Student: The target is a DUF2789 domain-containing protein from Gammaproteobacteria, possibly just one domain of it.

Its sequence is: MDTHNHNMMNLFNQLGLKSDEEAITEFITLHPLGDNILLVNAPFWSDAQRHFLSESLQTDGDWTEIIDQLDAQLRANYRR

The starting minibinder is: SLSKEELKKKLRKEIKKLKRIIDRRIALANLYEELMAAGDEEKAEEVAKMYSGIDIVEYRRARRAAKRELKALQ

The predicted pose of the binder on its target:
């Protein structure tokens, strides 16, 4: 079982985003994130999305690992 | 090799150390954003150099691993 892909679908659902595999790939492709900017500071989040991400990372909650995976994927796409 | 209690103490110290590094990296990245917004690109680039070698995702991963190891010892 690919736990990272399943957890990513759950994260997107939590963020109020389309959470199927194709939608996740499209989101990542369309939202490159530069090296100097923290994930939570990215301009494409809504206020509610930013608050959820910030609080989750700040409290070291259950979502932290998958949020960091998303962070890495958005940055990998930027360098392309 | 370390005793169980010595390993717990080492892990607690490592977890605290990693949190300080993570918090400093976050503070510096936020300062970079403030300086860029103020138009002070020269100072912003100086600040960016202070954190450019710190992969926050890698440090968070290391801290989570240490916390899991500590929990397994209890």

What is the site like?

Tutor: It combines a loop, including target Asn36 and Leu38, with nearby Asn41 and an acidic patch of Asp60, Glu65 and Asp68. Binder Tyr32 and Tyr51 hydrogen-bond to Asn36, Ile26 and Ala29 rest against Leu38, and Asn30 hydrogen-bonds to Asn41. Binder Arg60, Arg63, Arg64 and Lys67 form salt bridges with the acidic patch. All structures and outcomes here are computed predictions, untested by experiment. Each trial alters the best binder so far, called the reference.

Student: What happens with Tyr32His/Ala48Gln?

Tutor: It is predicted to bind worse. Binder Tyr32 both touches and hydrogen-bonds to target Asn36, whereas the shorter histidine makes no lasting contact. Binder Gln48 lies more fully against Asn36 than alanine does, but the pair is a net loss.

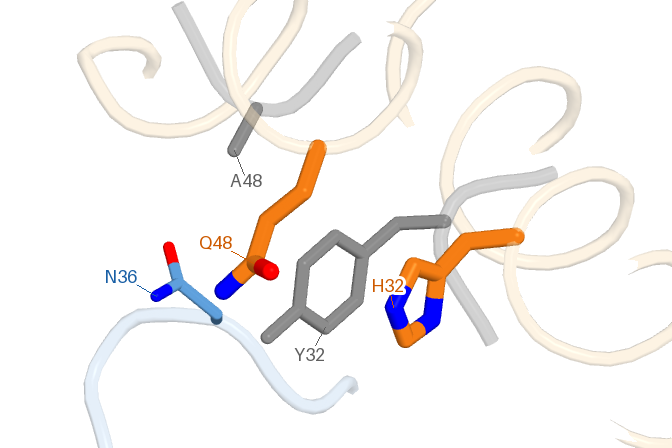
Tyr32His/Ala48Gln beside target Asn36, with old side chains gray, new ones orange and target residues blue. In every panel, a dashed line is a polar contact in that particular model; only those that persist from model to model count as bonds in the text.

Student: And Tyr32Gly/Glu33Arg?

Tutor: Predicted binding is worse again, and the binder cannot be placed reliably. Glycine removes the ring that meets target Asn36 and may loosen the binder's first helix. Arginine reverses the charge of a residue that grazes target Ile37 and Asn41. Either could be responsible.

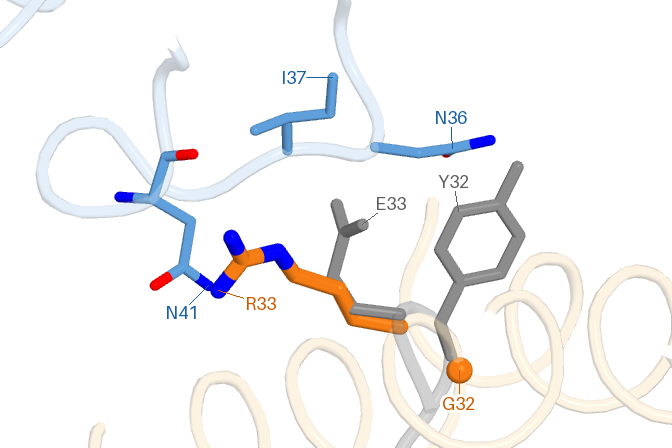
Tyr32Gly/Glu33Arg laid onto the reference's pose, with target Asn36, Ile37 and Asn41.

Student: What about Glu33Phe/Val57Asn?

Tutor: That pair is predicted to bind far worse. In the reference, Val57 on the binder's third helix sits against target Asp68 and Asp71. The variant has no dependable placement, so there are no new contacts to explain the loss.

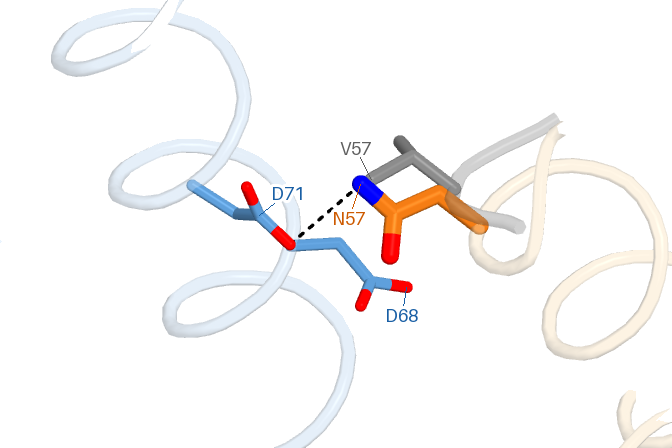
Val57Asn with target Asp68 and Asp71.

Student: How does Glu33Asp/Val57Glu fare at the same positions?

Tutor: Far worse, by prediction, and again its position on the target is uncertain. Glutamate in place of binder Val57 would bring negative charge beside target Asp68 and Asp71, so repulsion is plausible. Aspartate also suits helices poorly, so the other change may contribute.

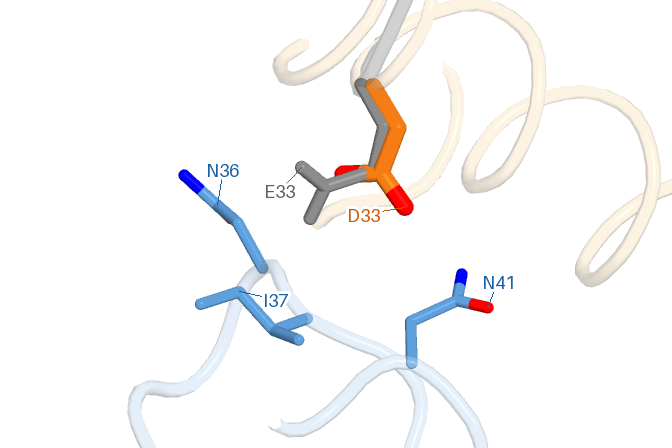
Glu33Asp laid onto the reference's pose, with target Asn36, Ile37 and Asn41.

Student: What does Ile54Arg do?

Tutor: It is predicted to bind far better and becomes the reference. Ile54, early in the binder's third helix, has no stable target contact. Arginine lands near target Arg79, a like charge, which does not explain the gain. However, neighbouring binder Gly53 acquires a backbone-to-backbone hydrogen bond with target Asp35, so the change may help seat this end of the helix.

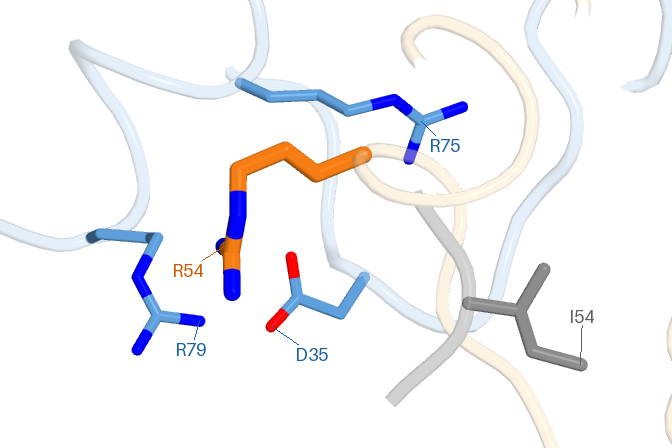
Ile54Arg with target Asp35, Arg75 and Arg79, the old binder laid onto the new pose.

Student: From there, what about Ala48Ser/Gly53Arg?

Tutor: Expect far worse binding. Binder residue 48 only brushes target Asn36 either way. Binder Arg53 loses glycine's backbone bond to target Asp35 and lies against Asp35, Ile37, Leu38 and Arg75. It gains a salt bridge to target Asp71, but its bulk and the like charge of Arg75 probably outweigh that.

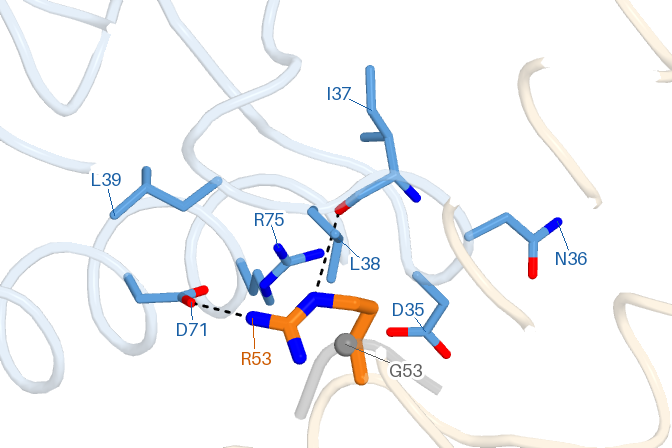
Gly53Arg with the target's Asp35 to Leu39, Asp71 and Arg75.

Student: And Ala48Leu/Tyr51Leu?

Tutor: This trial is also predicted to bind far worse. Tyr51, in a binder loop, leans on target Asn36 and hydrogen-bonds to its backbone. Leucine's side chain cannot make that bond, and both new leucines scarcely reach Asn36. Binder Tyr32 loses its packing there too, suggesting a weaker hold on the target loop.

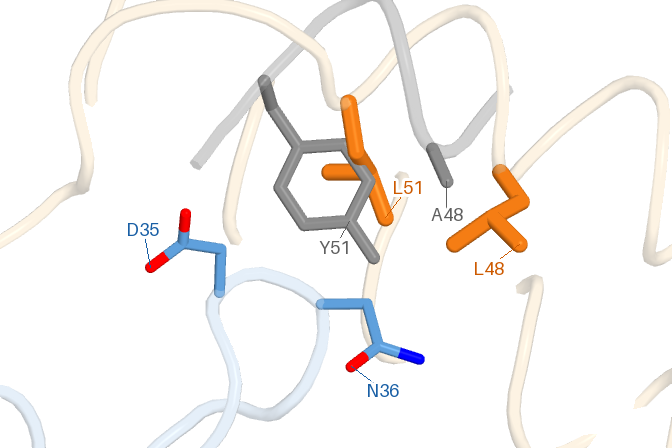
Ala48Leu/Tyr51Leu with target Asp35 and Asn36.

Student: What comes of Glu33Leu/Arg54Val?

Tutor: The prediction is far worse binding. Binder Leu33 fits more closely against target Ile37 and Asn41 than glutamate does, but Val54 has no consistent contact, and binder Gly53 loses its bond to target Asp35. That resembles the start with Ile54, pointing toward the loss of arginine, though Leu33 may share the blame.

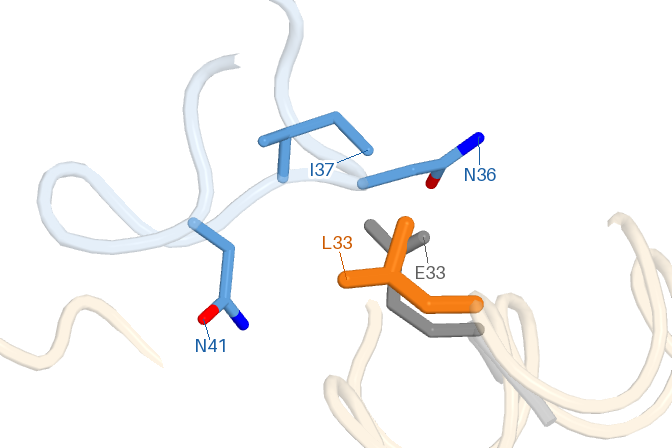
Glu33Leu with target Asn36, Ile37 and Asn41.

Student: How about Arg60Val alone?

Tutor: It is predicted to bind far worse. Binder Arg60 lies against target Leu57 and forms a salt bridge with Asp68. Valine touches target Leu57 and Thr64 but cannot pair with an acid. The binder shifts, gaining contacts with target Ser54 and Gln58 while losing some with Asn36, Leu38 and Asn41. Arg60 therefore seems to anchor the whole arrangement.

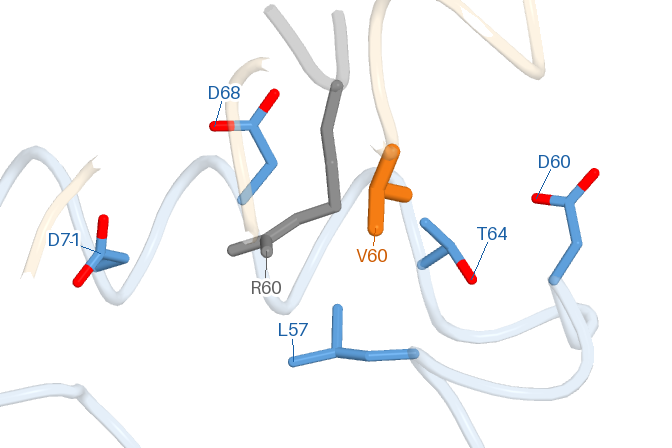
Arg60Val with target Leu57, Asp60, Thr64, Asp68 and Asp71.

Student: What does Tyr51Thr/Val57Lys give?

Tutor: Far worse predicted binding. Binder Lys57 keeps valine's contacts, reaches target Ala72 and pairs with Asp71, but also approaches the positive target Arg75. Binder Thr51 gives up tyrosine's hold on target Asn36, and binder Gly53's backbone bond to target Asp35 disappears. A new salt bridge does not guarantee a net gain.

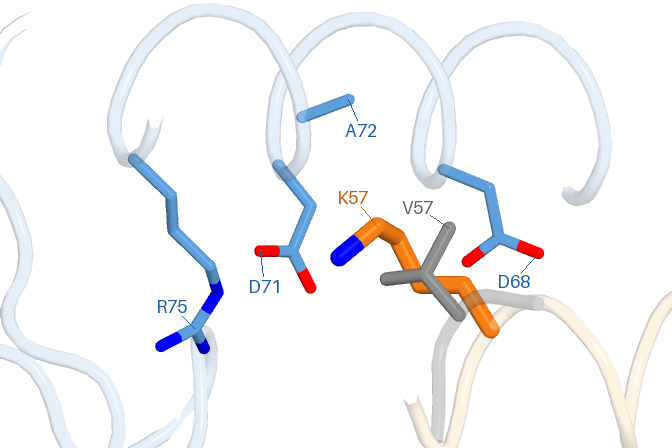
Val57Lys with target Asp68, Asp71, Ala72 and Arg75.

Student: And Ala48Ser/Gly53Ala?

Tutor: This one is predicted to bind better, and both changes enter the reference. Binder Ala53 keeps the backbone bond to target Asp35, and the backbone of binder Ser48 bonds to target Asn36. Binder Arg54 now rests on target Arg75 and hydrogen-bonds to its backbone, while Arg63 pairs with target Asp60. Alanine may steady the helix better than glycine without the crowding of arginine.

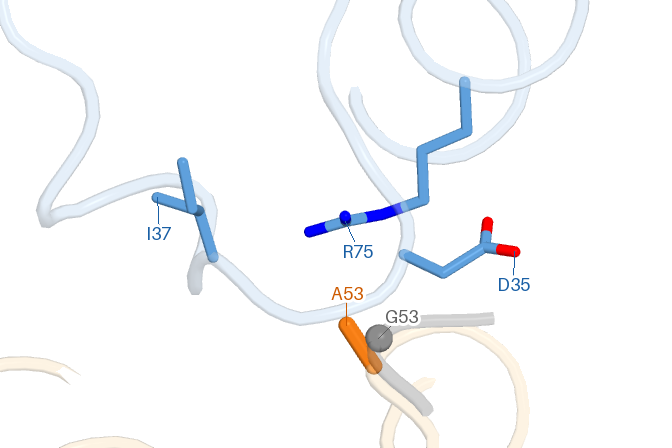
Gly53Ala with target Asp35, Ile37 and Arg75.

Student: What happens with Arg54Lys/Arg60Trp?

Tutor: It is predicted to bind worse. Binder Lys54 bonds to target Asp35 through its backbone but lacks arginine's salt bridge there and its contacts with target Arg75. Binder Trp60 still touches target Leu57 but gives up the salt bridge to Asp68. Either loss could matter.

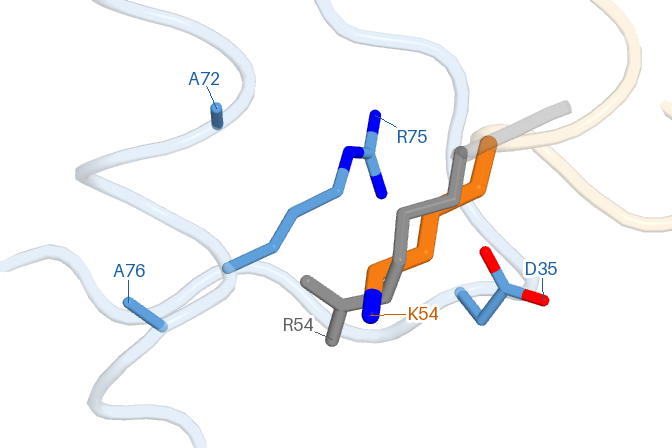
Arg54Lys with target Asp35, Ala72, Arg75 and Ala76.

Student: And Ser48Ala?

Tutor: Predicted binding is about the same, so the reference keeps Ser48. Either residue bonds to target Asn36 through its backbone, which needs no serine hydroxyl. This points to Gly53Ala as the source of the gain from Ala48Ser/Gly53Ala.

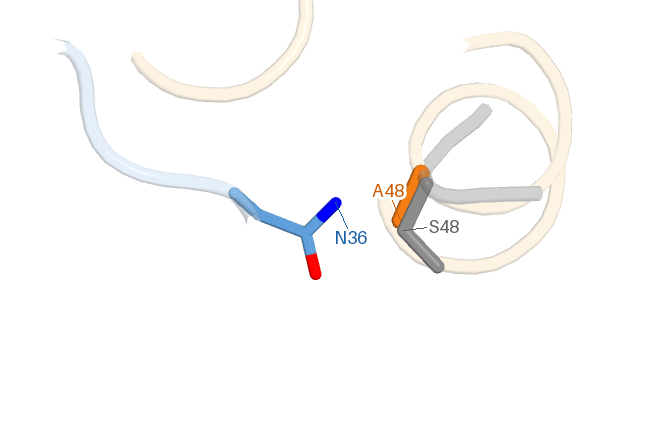
Ser48Ala with target Asn36.

Student: How does Ala29Gly/Val57Ile fare?

Tutor: The pair is predicted to bind better and is carried forward. Binder Ile57 keeps valine's contacts with target Asp68 and Asp71 and adds Ala72, plausibly filling more space without adding charge. Binder Gly29 only skims target Leu38, where alanine packs. Elsewhere, binder Tyr32 and Ser52 gain hydrogen bonds to target Asn36 and Asp35 respectively, and binder Glu33 meets target Asn41, although binder Ser48 loses its bond. Neither change can take sole credit.

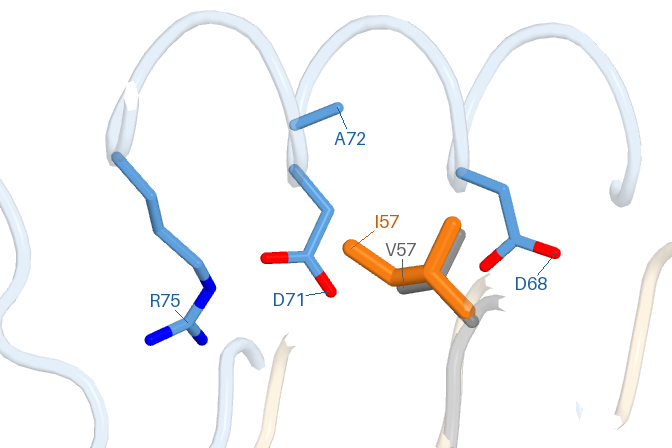
Val57Ile with target Asp68, Asp71, Ala72 and Arg75.

Student: What about Gly29Trp?

Tutor: Binding is predicted to be far worse, with no trustworthy placement. Binder Gly29 lightly touches target Leu38 and Asn41, and there is probably no room for so large a ring.

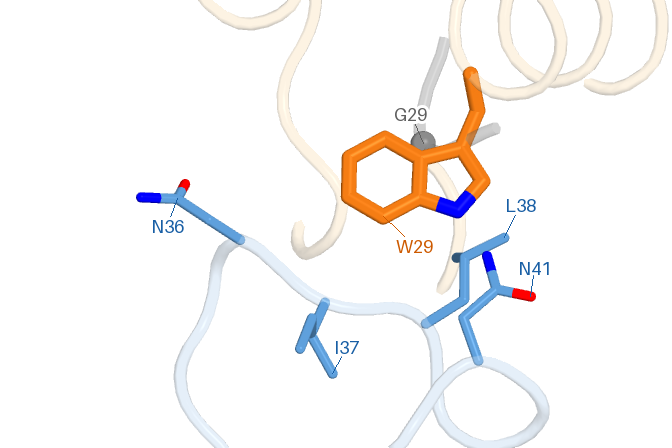
Gly29Trp with target Asn36, Ile37, Leu38 and Asn41.

Student: And Ile26Phe/Arg68Asn?

Tutor: Worse, by prediction. Binder Phe26 keeps the contact with target Leu38 and adds Val40, while binder Asn68 loses arginine's faint contact with target Glu65. Binder Arg64 switches its salt bridge from target Asp68 to Asp60. The contacts do not single out a cause.

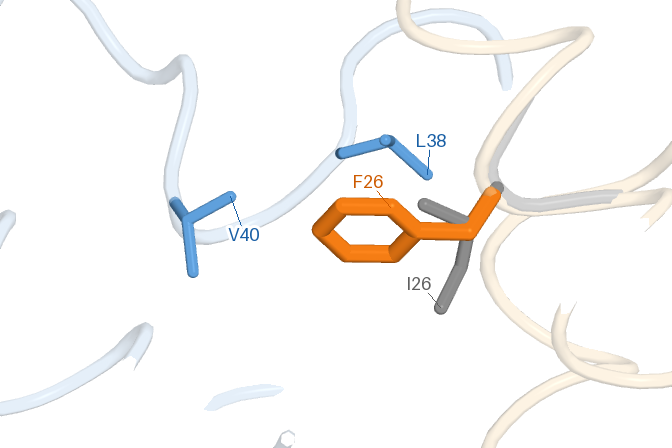
Ile26Phe with target Leu38 and Val40.

Student: What does Ser48Tyr/Tyr51Thr do?

Tutor: It is predicted to bind far worse. Binder Tyr48 reaches further than serine, meeting target Asp35 and Asn36 and hydrogen-bonding to Arg80. But binder Thr51 loses tyrosine's contacts with Asn36, and binder Ser52 and Ala53 lose hydrogen bonds to Asp35. The new tyrosine apparently cannot replace the old one.

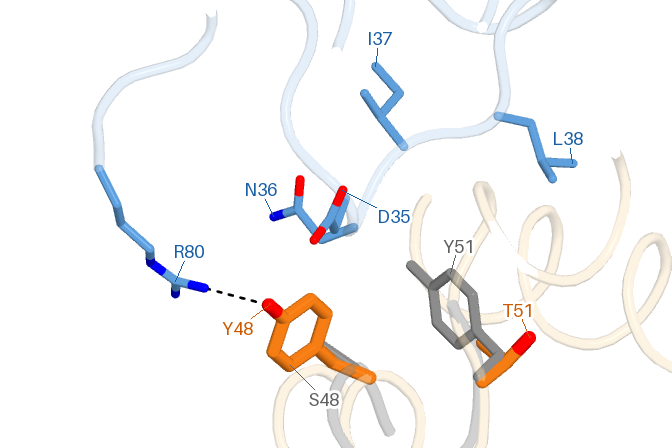
Ser48Tyr/Tyr51Thr with the target's Asp35 to Leu38 and Arg80.

Student: Which design is best overall?

Tutor: The one carrying Ala29Gly/Ala48Ser/Gly53Ala/Ile54Arg/Val57Ile, which is predicted to bind far better than the start, with a confidently modelled interface.

Its sequence is: SLSKEELKKKLRKEIKKLKRIIDRRIALGNLYEELMAAGDEEKAEEVSKMYSARDIIEYRRARRAAKRELKALQ

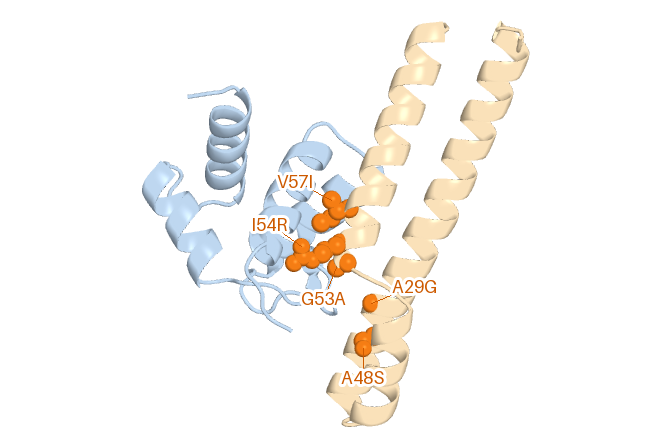
The final complex, with the target pale blue, the binder pale orange and side chains that differ from the start as orange spheres.

Student: So what does this target want from a binder?

Tutor: The predictions favor a hold on both its loop and its acidic patch. At the loop, that means binder Tyr32 and Tyr51 on target Asn36, a small Ala53 whose backbone meets Asp35, and Arg54 against target Asp35 and Arg75. Binder Ile26 covers target Leu38, and binder Asn30 bonds to target Asn41. At the patch, they favor binder Arg60 paired with target Asp68, supported by binder Arg63, Arg64 and Lys67, with a branched nonpolar residue at binder position 57.

They disfavor bulk at binder positions 29 and 53, and the loss of Arg60. Replacing either tyrosine or Arg54, or making position 57 polar or charged, also looks unfavorable, though that evidence comes largely from paired changes.